# Nanobody variants against a Sen15 domain protein

The target was a tRNA-splicing endonuclease subunit Sen15 domain-containing protein from Agaricomycetes.

Target sequence, possibly a single domain: MEAHATYPALAPFLPKYSPAAQGAAFQTYNDLLLSQRWADLQVRDLPACARCAFDGVPLNSGDNARATVVPCSLAETISLEWLDKAFEGVGRPERLYLAIVSDDSSVVYYKLTSGINKPPV

Starting nanobody, numbered sequentially like the target: EVQLVESGGGVVQPGRSLRLSCAASGFTFSGYVMHWVRQAPGKGLEWIGNIFPLGLAFYNPSLKSLVTISRDDSTNTLYLQMNSLRAEDTAIYYCAKGDLDIIYLNPLSPIDYWGKGTLVTVSS

Modelled complex:
């Protein structure tokens, strides 16, 4: 996959980071904007994880609450420690997703949460 | 309805390898995150790792070089490969059913369904 200069919002961030991070960022932004139809989509820097991240309002959220998305390529190595750094780096938002971009450019979203102990049943 | 049955435990010598299996039924296995957890005698639960439907996997950092988790969605089977076993790996090993496509930074928090476990004893 070749990197393209396609979205003005991404341009300040893409050259700073690896080709895998660039590709994941482009595919995720494209999917959020055109397929998922998020409103008010903003790009922010996440240097602790060597990539950019996205904030916006998911389509049909009942409270118009913002959510944050951290893009990753399936080819990258990630760990729960890395995800914890991402969570902290974006300010511990109430709604955080990891976007995994595969080599066919498909994007799968995983909700990321710290979890709460459940009572024994 | 949810059933998780671990197998493959037993007595093994230090330095050897062992593969555990977990047969799952009563739910759509291919849609759920699956976990391996262990409990050594007199110790608390220790999360080993998990695996998501598309093969995304996370591991306890202290164990990541020793274990590999895989799944076969066509046979509803979860696997744990363990290598270079040591006496401290003696434990009951549990298969556990997680949630749908949610990553928990504290991975034990969401687990509601557990197998009965299989005992692995590493003799010394």
């Amino acid at each position: 996959m070749e990197a393209h200069a396609t979205y003005p919002a991404l341009a300040p961030f893409l050259p700073k980071y690896s080709p895998a991070a660039q590709g994941a960022a482009f595919q995720t932004y494209n999917d959020l904007l055109l397929s998922q139809r998020w409103a008010d989509l903003q790009v922010r820097d996440l240097p602790a994880c060597a990539r950019c991240a996205f904030d916006g309002v998911p389509l049909n959220s009942g409270d118009n609450a913002r959510a944050t998305v951290v893009p990753c390529s399936l080819a990258e190595t990630i760990s729960l420690e890395w995800l914890d750094k991402a969570f902290e780096g974006v300010g511990r938002p109430e709604r955080l997703y990891l976007a995994i971009v595969s080599d066919d450019s498909s994007v799968v979203y995983y909700k990321l949460t710290s979890g709460i102990n459940k009572p024994p049943v | 309805e949810v059933q998780l049955v671990e197998s493959g435990g037993g007595v093994v010598q230090p330095g050897r390898s062992l593969r555990l299996s977990c047969a799952a039924s009563g739910f759509t296995f291919s849609g759920y995150v699956m976990h391996w957890v262990r409990q050594a005698p007199g110790k608390g639960l220790e999360w080993i790792g998990n695996i998501f439907p598309l093969g995304l996997a996370f591991y306890n950092p202290s164990l990541k070089s020793l274990v590999t988790i895989s799944r076969d969605d066509s046979t509803n089977t979860l696997y744990l490969q363990m290598n270079s076993l040591r006496a401290e790996d003696t434990a009951i090993y549990y298969c556990a059913k997680g949630d749908l496509d949610i990553i928990y930074l504290n991975p034990l928090s969401p687990i509601d369904y557990w197998g009965k476990g299989t005992l692995v004893t590493v003799s010394s």

All structures and binding effects described here were computed, not measured.

Design 1. Phe52Leu, Leu56Phe and Ala57Lys were combined in the binder's CDR2. Phe52 and Leu56 had rested on target Tyr110, while Ala57 had no stable contact. The design ranked lower than the start, which remained the running best. It could not be placed confidently on the target, and no single edit could be blamed.

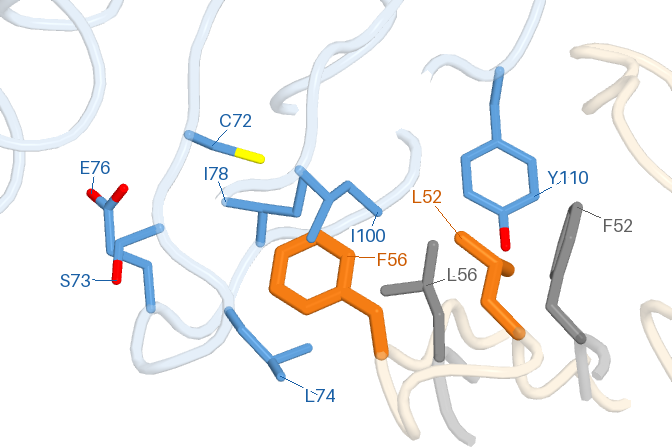
Leu56Phe and Phe52Leu, with old side chains in gray, new ones in orange, and target residues including Leu74, Ile78 and Tyr110 in blue. Only one of the repeated predictions is pictured each time, with dashes for its possible hydrogen bonds; the text follows the consensus of the predictions, so the two can differ.

Design 2. Asp101Thr replaced an acidic CDR3 residue that lay against target Tyr110. The edit was predicted to weaken binding. No reliable pose emerged to show whether the lost charge or the added branching mattered.

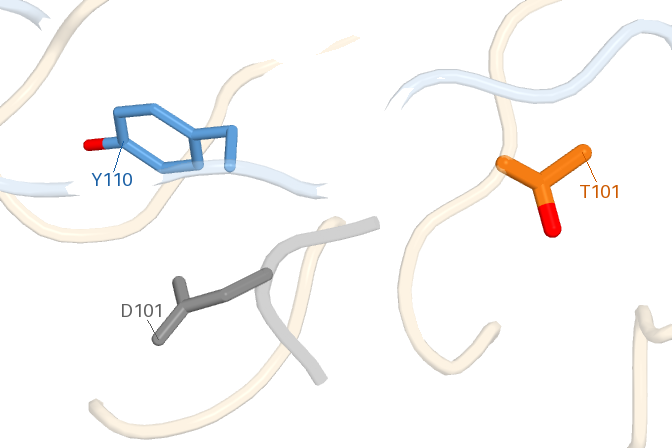
Asp101Thr overlaid on the earlier pose, beside target Tyr110.

Design 3. Phe58Tyr in CDR2 accompanied Ser109Phe and Pro110Leu in CDR3. Phe58 had covered target Ile78, Ser79, Leu80 and Leu83, Ser109 had grazed target Gly115 to Asn117, and Pro110 had no steady partner. The predicted effect was strongly negative. Added bulk may have disturbed the fit, but the pose was uncertain and the edits were not separated.

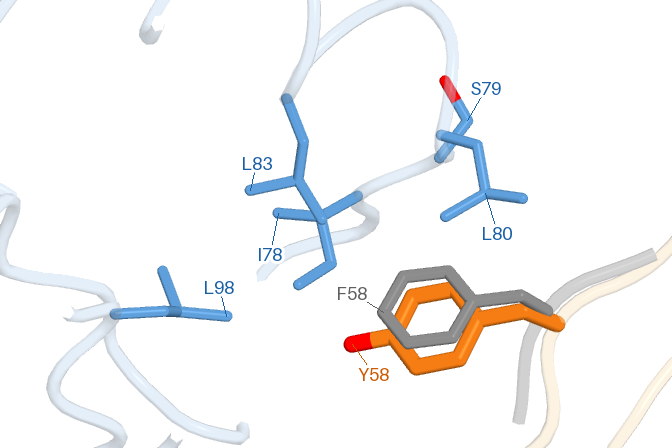
Phe58Tyr overlaid on the earlier pose, near target Ile78, Leu80 and Leu83.

Design 4. Leu105Phe enlarged a CDR3 residue nestled among target Leu83, Asp84, Phe87, Leu112 and Ser114, with its backbone hydrogen-bonded to that of target Thr113. This was expected to reduce affinity greatly. No dependable pose was obtained, but this largely hydrophobic pocket may lack room for a rigid ring.

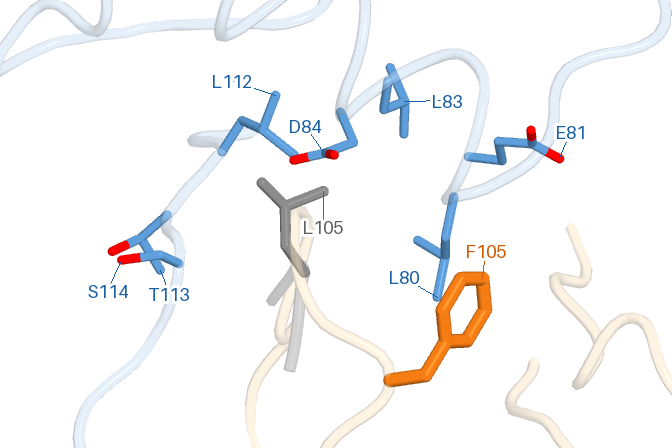
Leu105Phe overlaid on the earlier pose, among target Leu83, Asp84 and Leu112.

Design 5. Ala57Lys was made alone, at a CDR2 position without lasting target contact. The design ranked higher and became the running best. Lys57 had no steady partner either, although binder Ser109 gained a backbone hydrogen bond to target Asn117. Contacts at the edited site did not explain the gain.

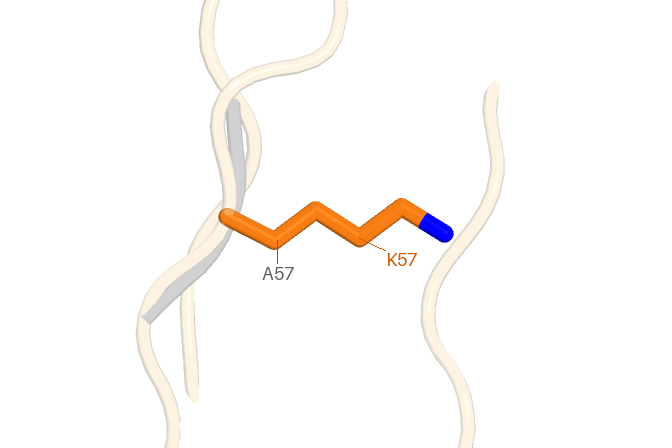
Ala57Lys, with no target residue close enough to draw.

Design 6. Leu54Val shortened a CDR2 side chain that touched target Val108. The edit was predicted to strengthen binding and was carried forward. Val54 met target Leu74, Ile100 and Tyr110, while binder Leu56 shifted from target Tyr110 to Ile100 and the bond to target Asn117 was lost. The compact, branched valine probably settled better into this hydrophobic patch.

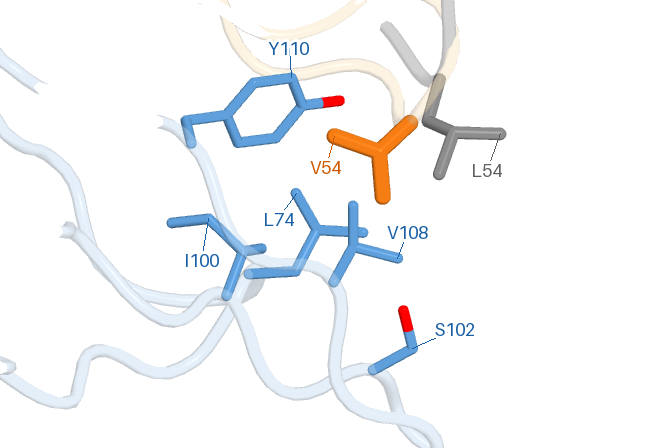
Leu54Val among target Leu74, Ile100, Val108 and Tyr110.

Design 7. Leu56Phe put a ring where leucine had contacted target Ile78 and Ile100. The design ranked far lower than the running best. Phe56 kept those contacts and reached target Leu74, but binder Val54 lost its hold on target Leu74 and Ile100. In this background, the ring seemed to compete with valine for the same surface.

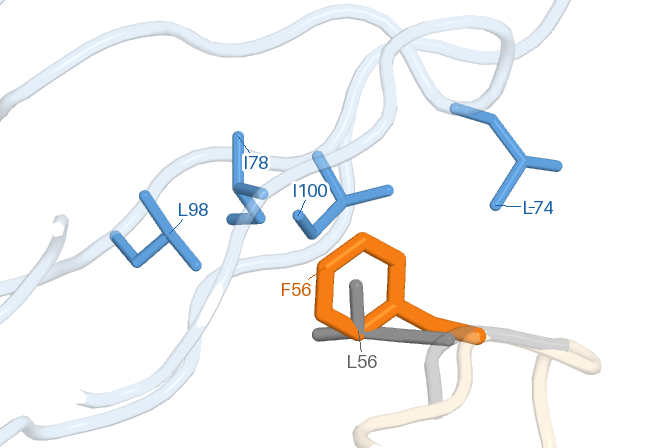
Leu56Phe beside target Leu74, Ile78 and Ile100.

Design 8. Phe58Ile was paired with Pro110Gly. Binder Phe58 had lain across target Ile78, Ser79, Leu80 and Leu83, whereas Pro110 had no persistent contact. The predicted effect was positive, and both edits entered the running best. Ile58 retained only target Ser79 and Leu80, and Gly110 found no stable partner. Binder Leu56 also lost target Ile100, and binder Ile103 lost target Leu83. These losses did not explain the gain, which might reflect less crowding or a more flexible CDR3.

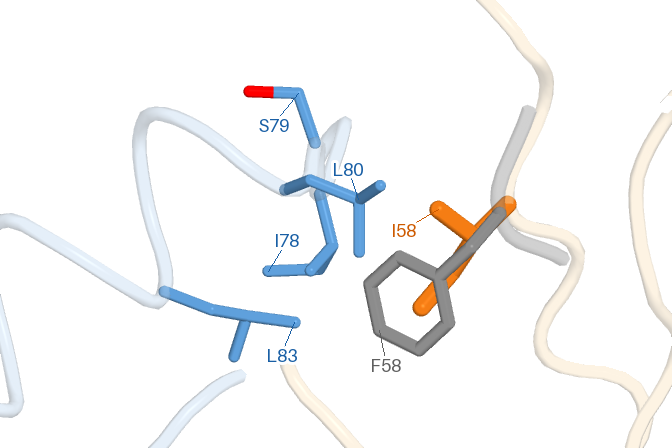
Phe58Ile beside target Ile78, Ser79, Leu80 and Leu83.

Design 9. Phe52Leu removed a CDR2 ring that leaned on target Tyr110. Predicted binding was essentially unchanged, and the edit was not kept. Leu52 still touched that tyrosine, which also gained packing from binder Pro53 and a hydrogen bond from the Val54 backbone. Binder Leu56 reached target Leu74, while Ile58 lost target Leu80. An aromatic ring appeared dispensable at position 52.

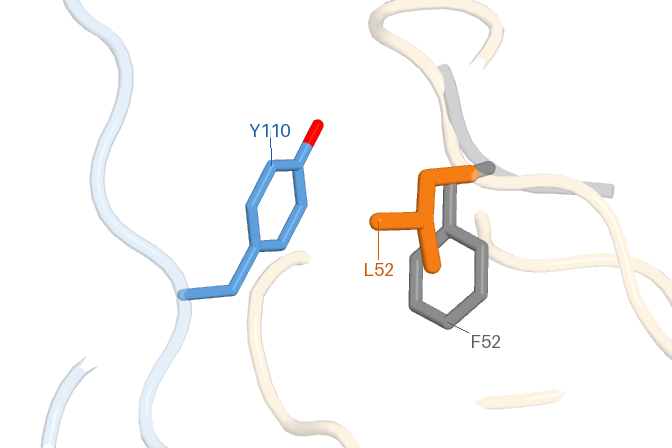
Phe52Leu next to target Tyr110.

Design 10. Leu56Phe was made with Ile58 now present, replacing a leucine that touched target Ile78. The edit was expected to reduce affinity. Phe56 spread over target Cys72, Leu74, Ile78, Leu98 and Ile100, and binder Ile58 traded target Leu80 for Ile78 and Leu83. However, binder Val54 lost target Ile100 and Tyr110, which may have outweighed the ring's broader packing.

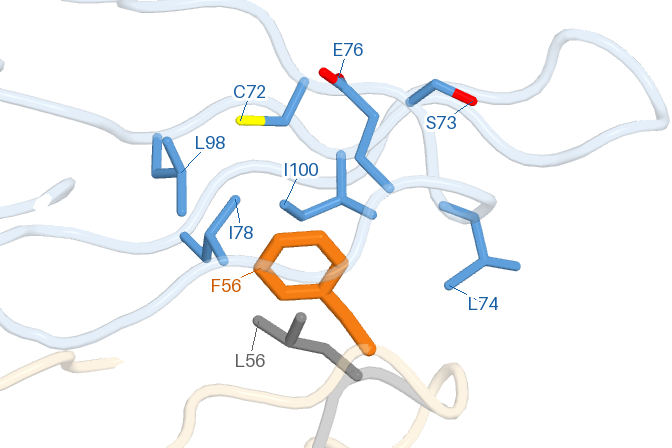
Leu56Phe among target Cys72, Leu74, Ile78, Leu98 and Ile100.

Design 11. Val54Leu restored leucine where valine now contacted target Leu74, Ile100, Val108 and Tyr110. The reversal ranked lower. Leu54 kept only target Val108, and binder Asp101 lost a backbone hydrogen bond with target Lys111. As in design 6, leucine's shape appeared to suit the patch less well.

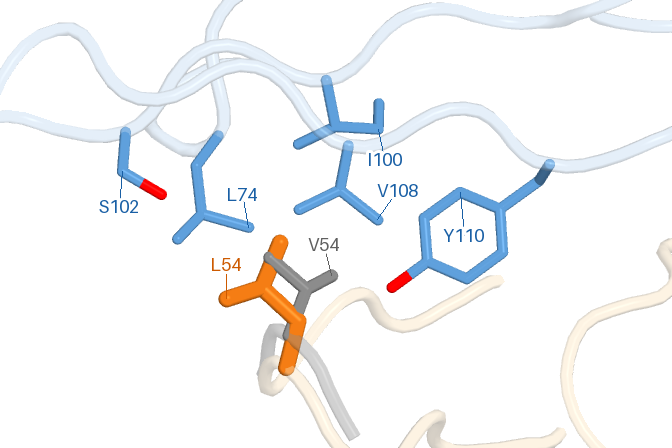
Val54Leu near target Leu74, Ile100, Val108 and Tyr110.

Design 12. Val54Met gave the binder a longer, unbranched side chain at the same hydrophobic patch. Binding was predicted to weaken. Met54 preserved all of valine's partners, so the contacts offered no clear explanation. Holding a flexible methionine in place may have carried a cost.

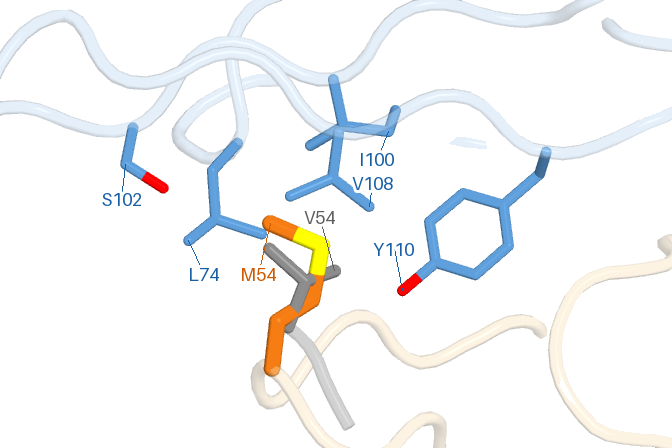
Val54Met with target Leu74, Ile100, Val108 and Tyr110.

Design 13. Val54Ala trimmed the same valine, alongside Leu100Pro and Ser109Gly in CDR3. Binder Leu100 had brushed target Tyr110, and Ser109 had hydrogen-bonded to the backbone of target Gly115. The predicted effect was negative. Ala54 only skimmed target Leu74 and Tyr110, Pro100 stayed peripheral, and Gly109 formed a backbone bond with target Asn117. Lost packing at position 54 was a plausible cause, though it was not isolated.

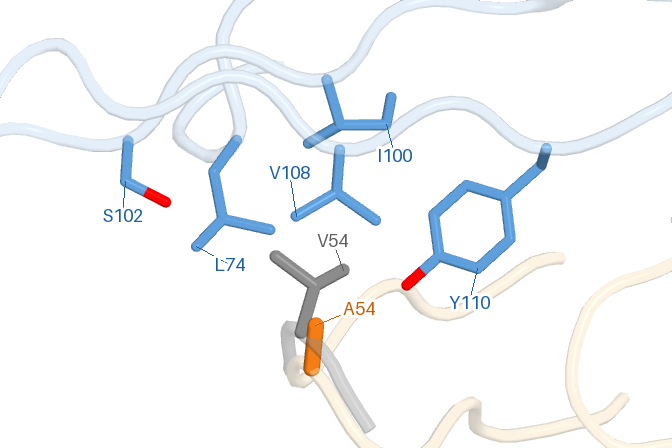
Val54Ala near target Leu74, Ile100, Val108 and Tyr110.

Design 14. Val54Thr exchanged a methyl group for a hydroxyl where valine met target Leu74, Ile100, Val108 and Tyr110. The design ranked much lower. Thr54 hydrogen-bonded to target Tyr110 but lost Leu74 and Ile100. Because threonine and valine are similar in shape, the likely penalty was placing a polar group on a nonpolar surface.

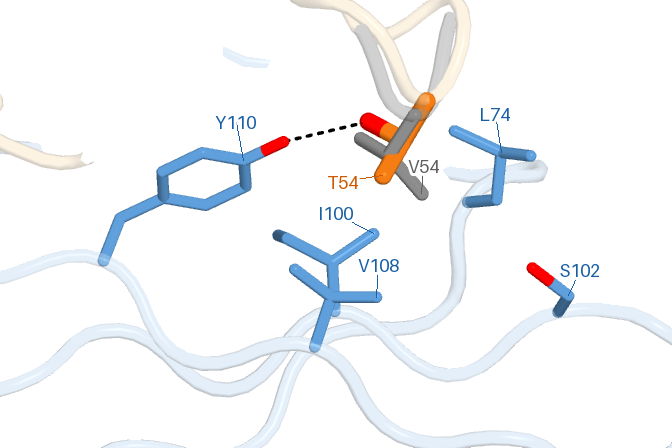
Val54Thr among target Leu74, Ile100, Val108 and Tyr110.

Design 15. Pro53Met altered a CDR2 residue in glancing contact with target Tyr110. The predicted effect was about neutral, and the running best stood. Met53 touched the tyrosine just as lightly, suggesting that this side chain contributed little here.

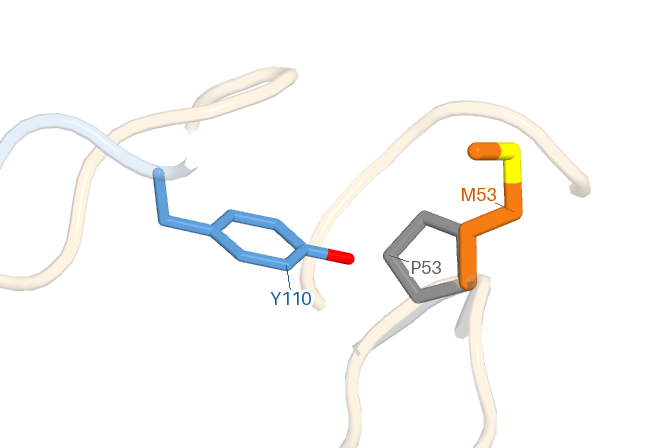
Pro53Met beside target Tyr110.

Design 16. Tyr104Gln and Pro107Tyr were combined in CDR3, where Tyr104 had lain over target Thr113 and Gly115, and Pro107 against target Leu80. The pair was predicted to weaken binding sharply. The complex could not be modelled with confidence, so lost aromatic packing and lost loop rigidity both remained possible causes.

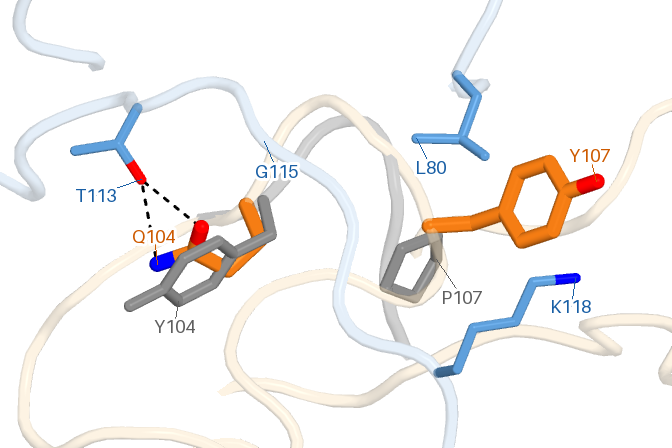
Tyr104Gln and Pro107Tyr overlaid on the earlier pose, near target Leu80, Thr113 and Gly115.

Design 17. Phe52Leu, Leu56Phe and Leu100Pro were made together. Binder Phe52 had rested on target Tyr110, Leu100 had grazed it, and Leu56 had touched target Ile78. The combination was expected to enhance affinity and became the running best. Phe56 contacted target Cys72, Leu74, Glu76, Ile78, Leu98 and Ile100, while binder Val54 kept target Leu74, Ile100 and Tyr110. Leu52 and Pro100 preserved their predecessors' contacts. As in design 9, target Tyr110 gained packing from binder Pro53 and a bond from the Val54 backbone. The smaller Leu52 may have let Phe56 and Val54 fit together, but Pro100 could also have contributed.

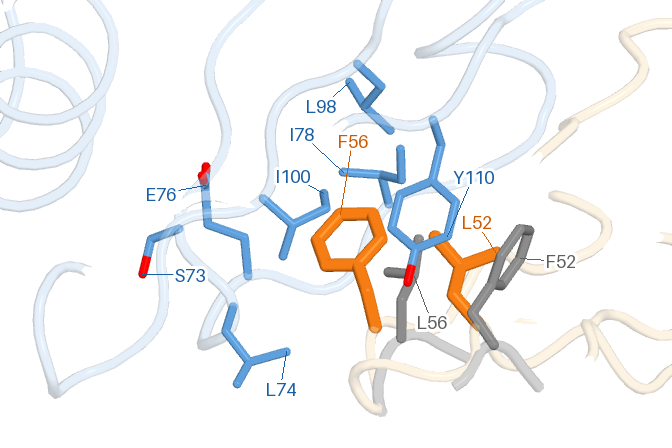
Leu56Phe and Phe52Leu with target Leu74, Glu76, Ile78, Leu98, Ile100 and Tyr110.

Design 17 was the best overall and ranked far higher than the start, with a confidently predicted interface. It carried Phe52Leu, Leu54Val, Leu56Phe, Ala57Lys, Phe58Ile, Leu100Pro and Pro110Gly.

Final sequence: EVQLVESGGGVVQPGRSLRLSCAASGFTFSGYVMHWVRQAPGKGLEWIGNILPVGFKIYNPSLKSLVTISRDDSTNTLYLQMNSLRAEDTAIYYCAKGDPDIIYLNPLSGIDYWGKGTLVTVSS

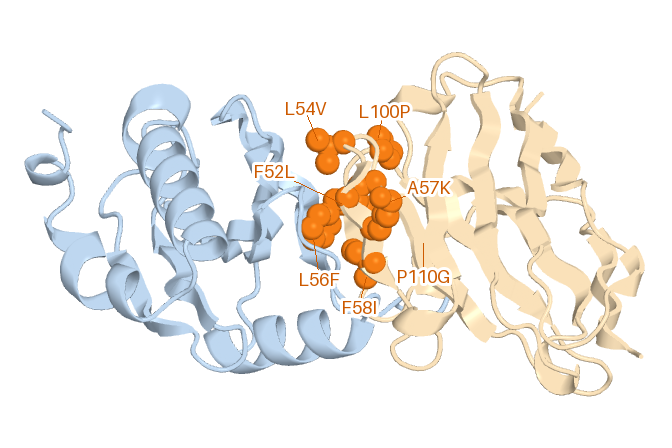
The whole final complex, with the target in pale blue, the binder in pale orange and side chains that differ from the start as orange spheres.

The predictions favored a binder that combined backbone pairing with closely fitted hydrophobic side chains. In CDR3, Asp101, Ile103 and Leu105 hydrogen-bonded to the target strand at Lys111 and Thr113. Binder Ile103 lay against target Leu98, Tyr110 and Leu112, and Leu105 sat between that strand and the target helix bearing Leu83 and Phe87. The rankings supported keeping this stretch, including Tyr104 and Pro107, and avoiding threonine at 101 or phenylalanine at 105.

In CDR2, the predictions favored a small, branched, nonpolar valine at position 54 over longer or polar side chains. Isoleucine at 58 was favored in combination with Gly110, and lysine at 57 helped without a steady contact. Phenylalanine at 56 was favored only when Leu52 and Pro100 came with it and Val54 stayed seated. Extra contacts that displaced this valine, or a hydrogen bond gained at the expense of its hydrophobic packing, were predicted to weaken binding.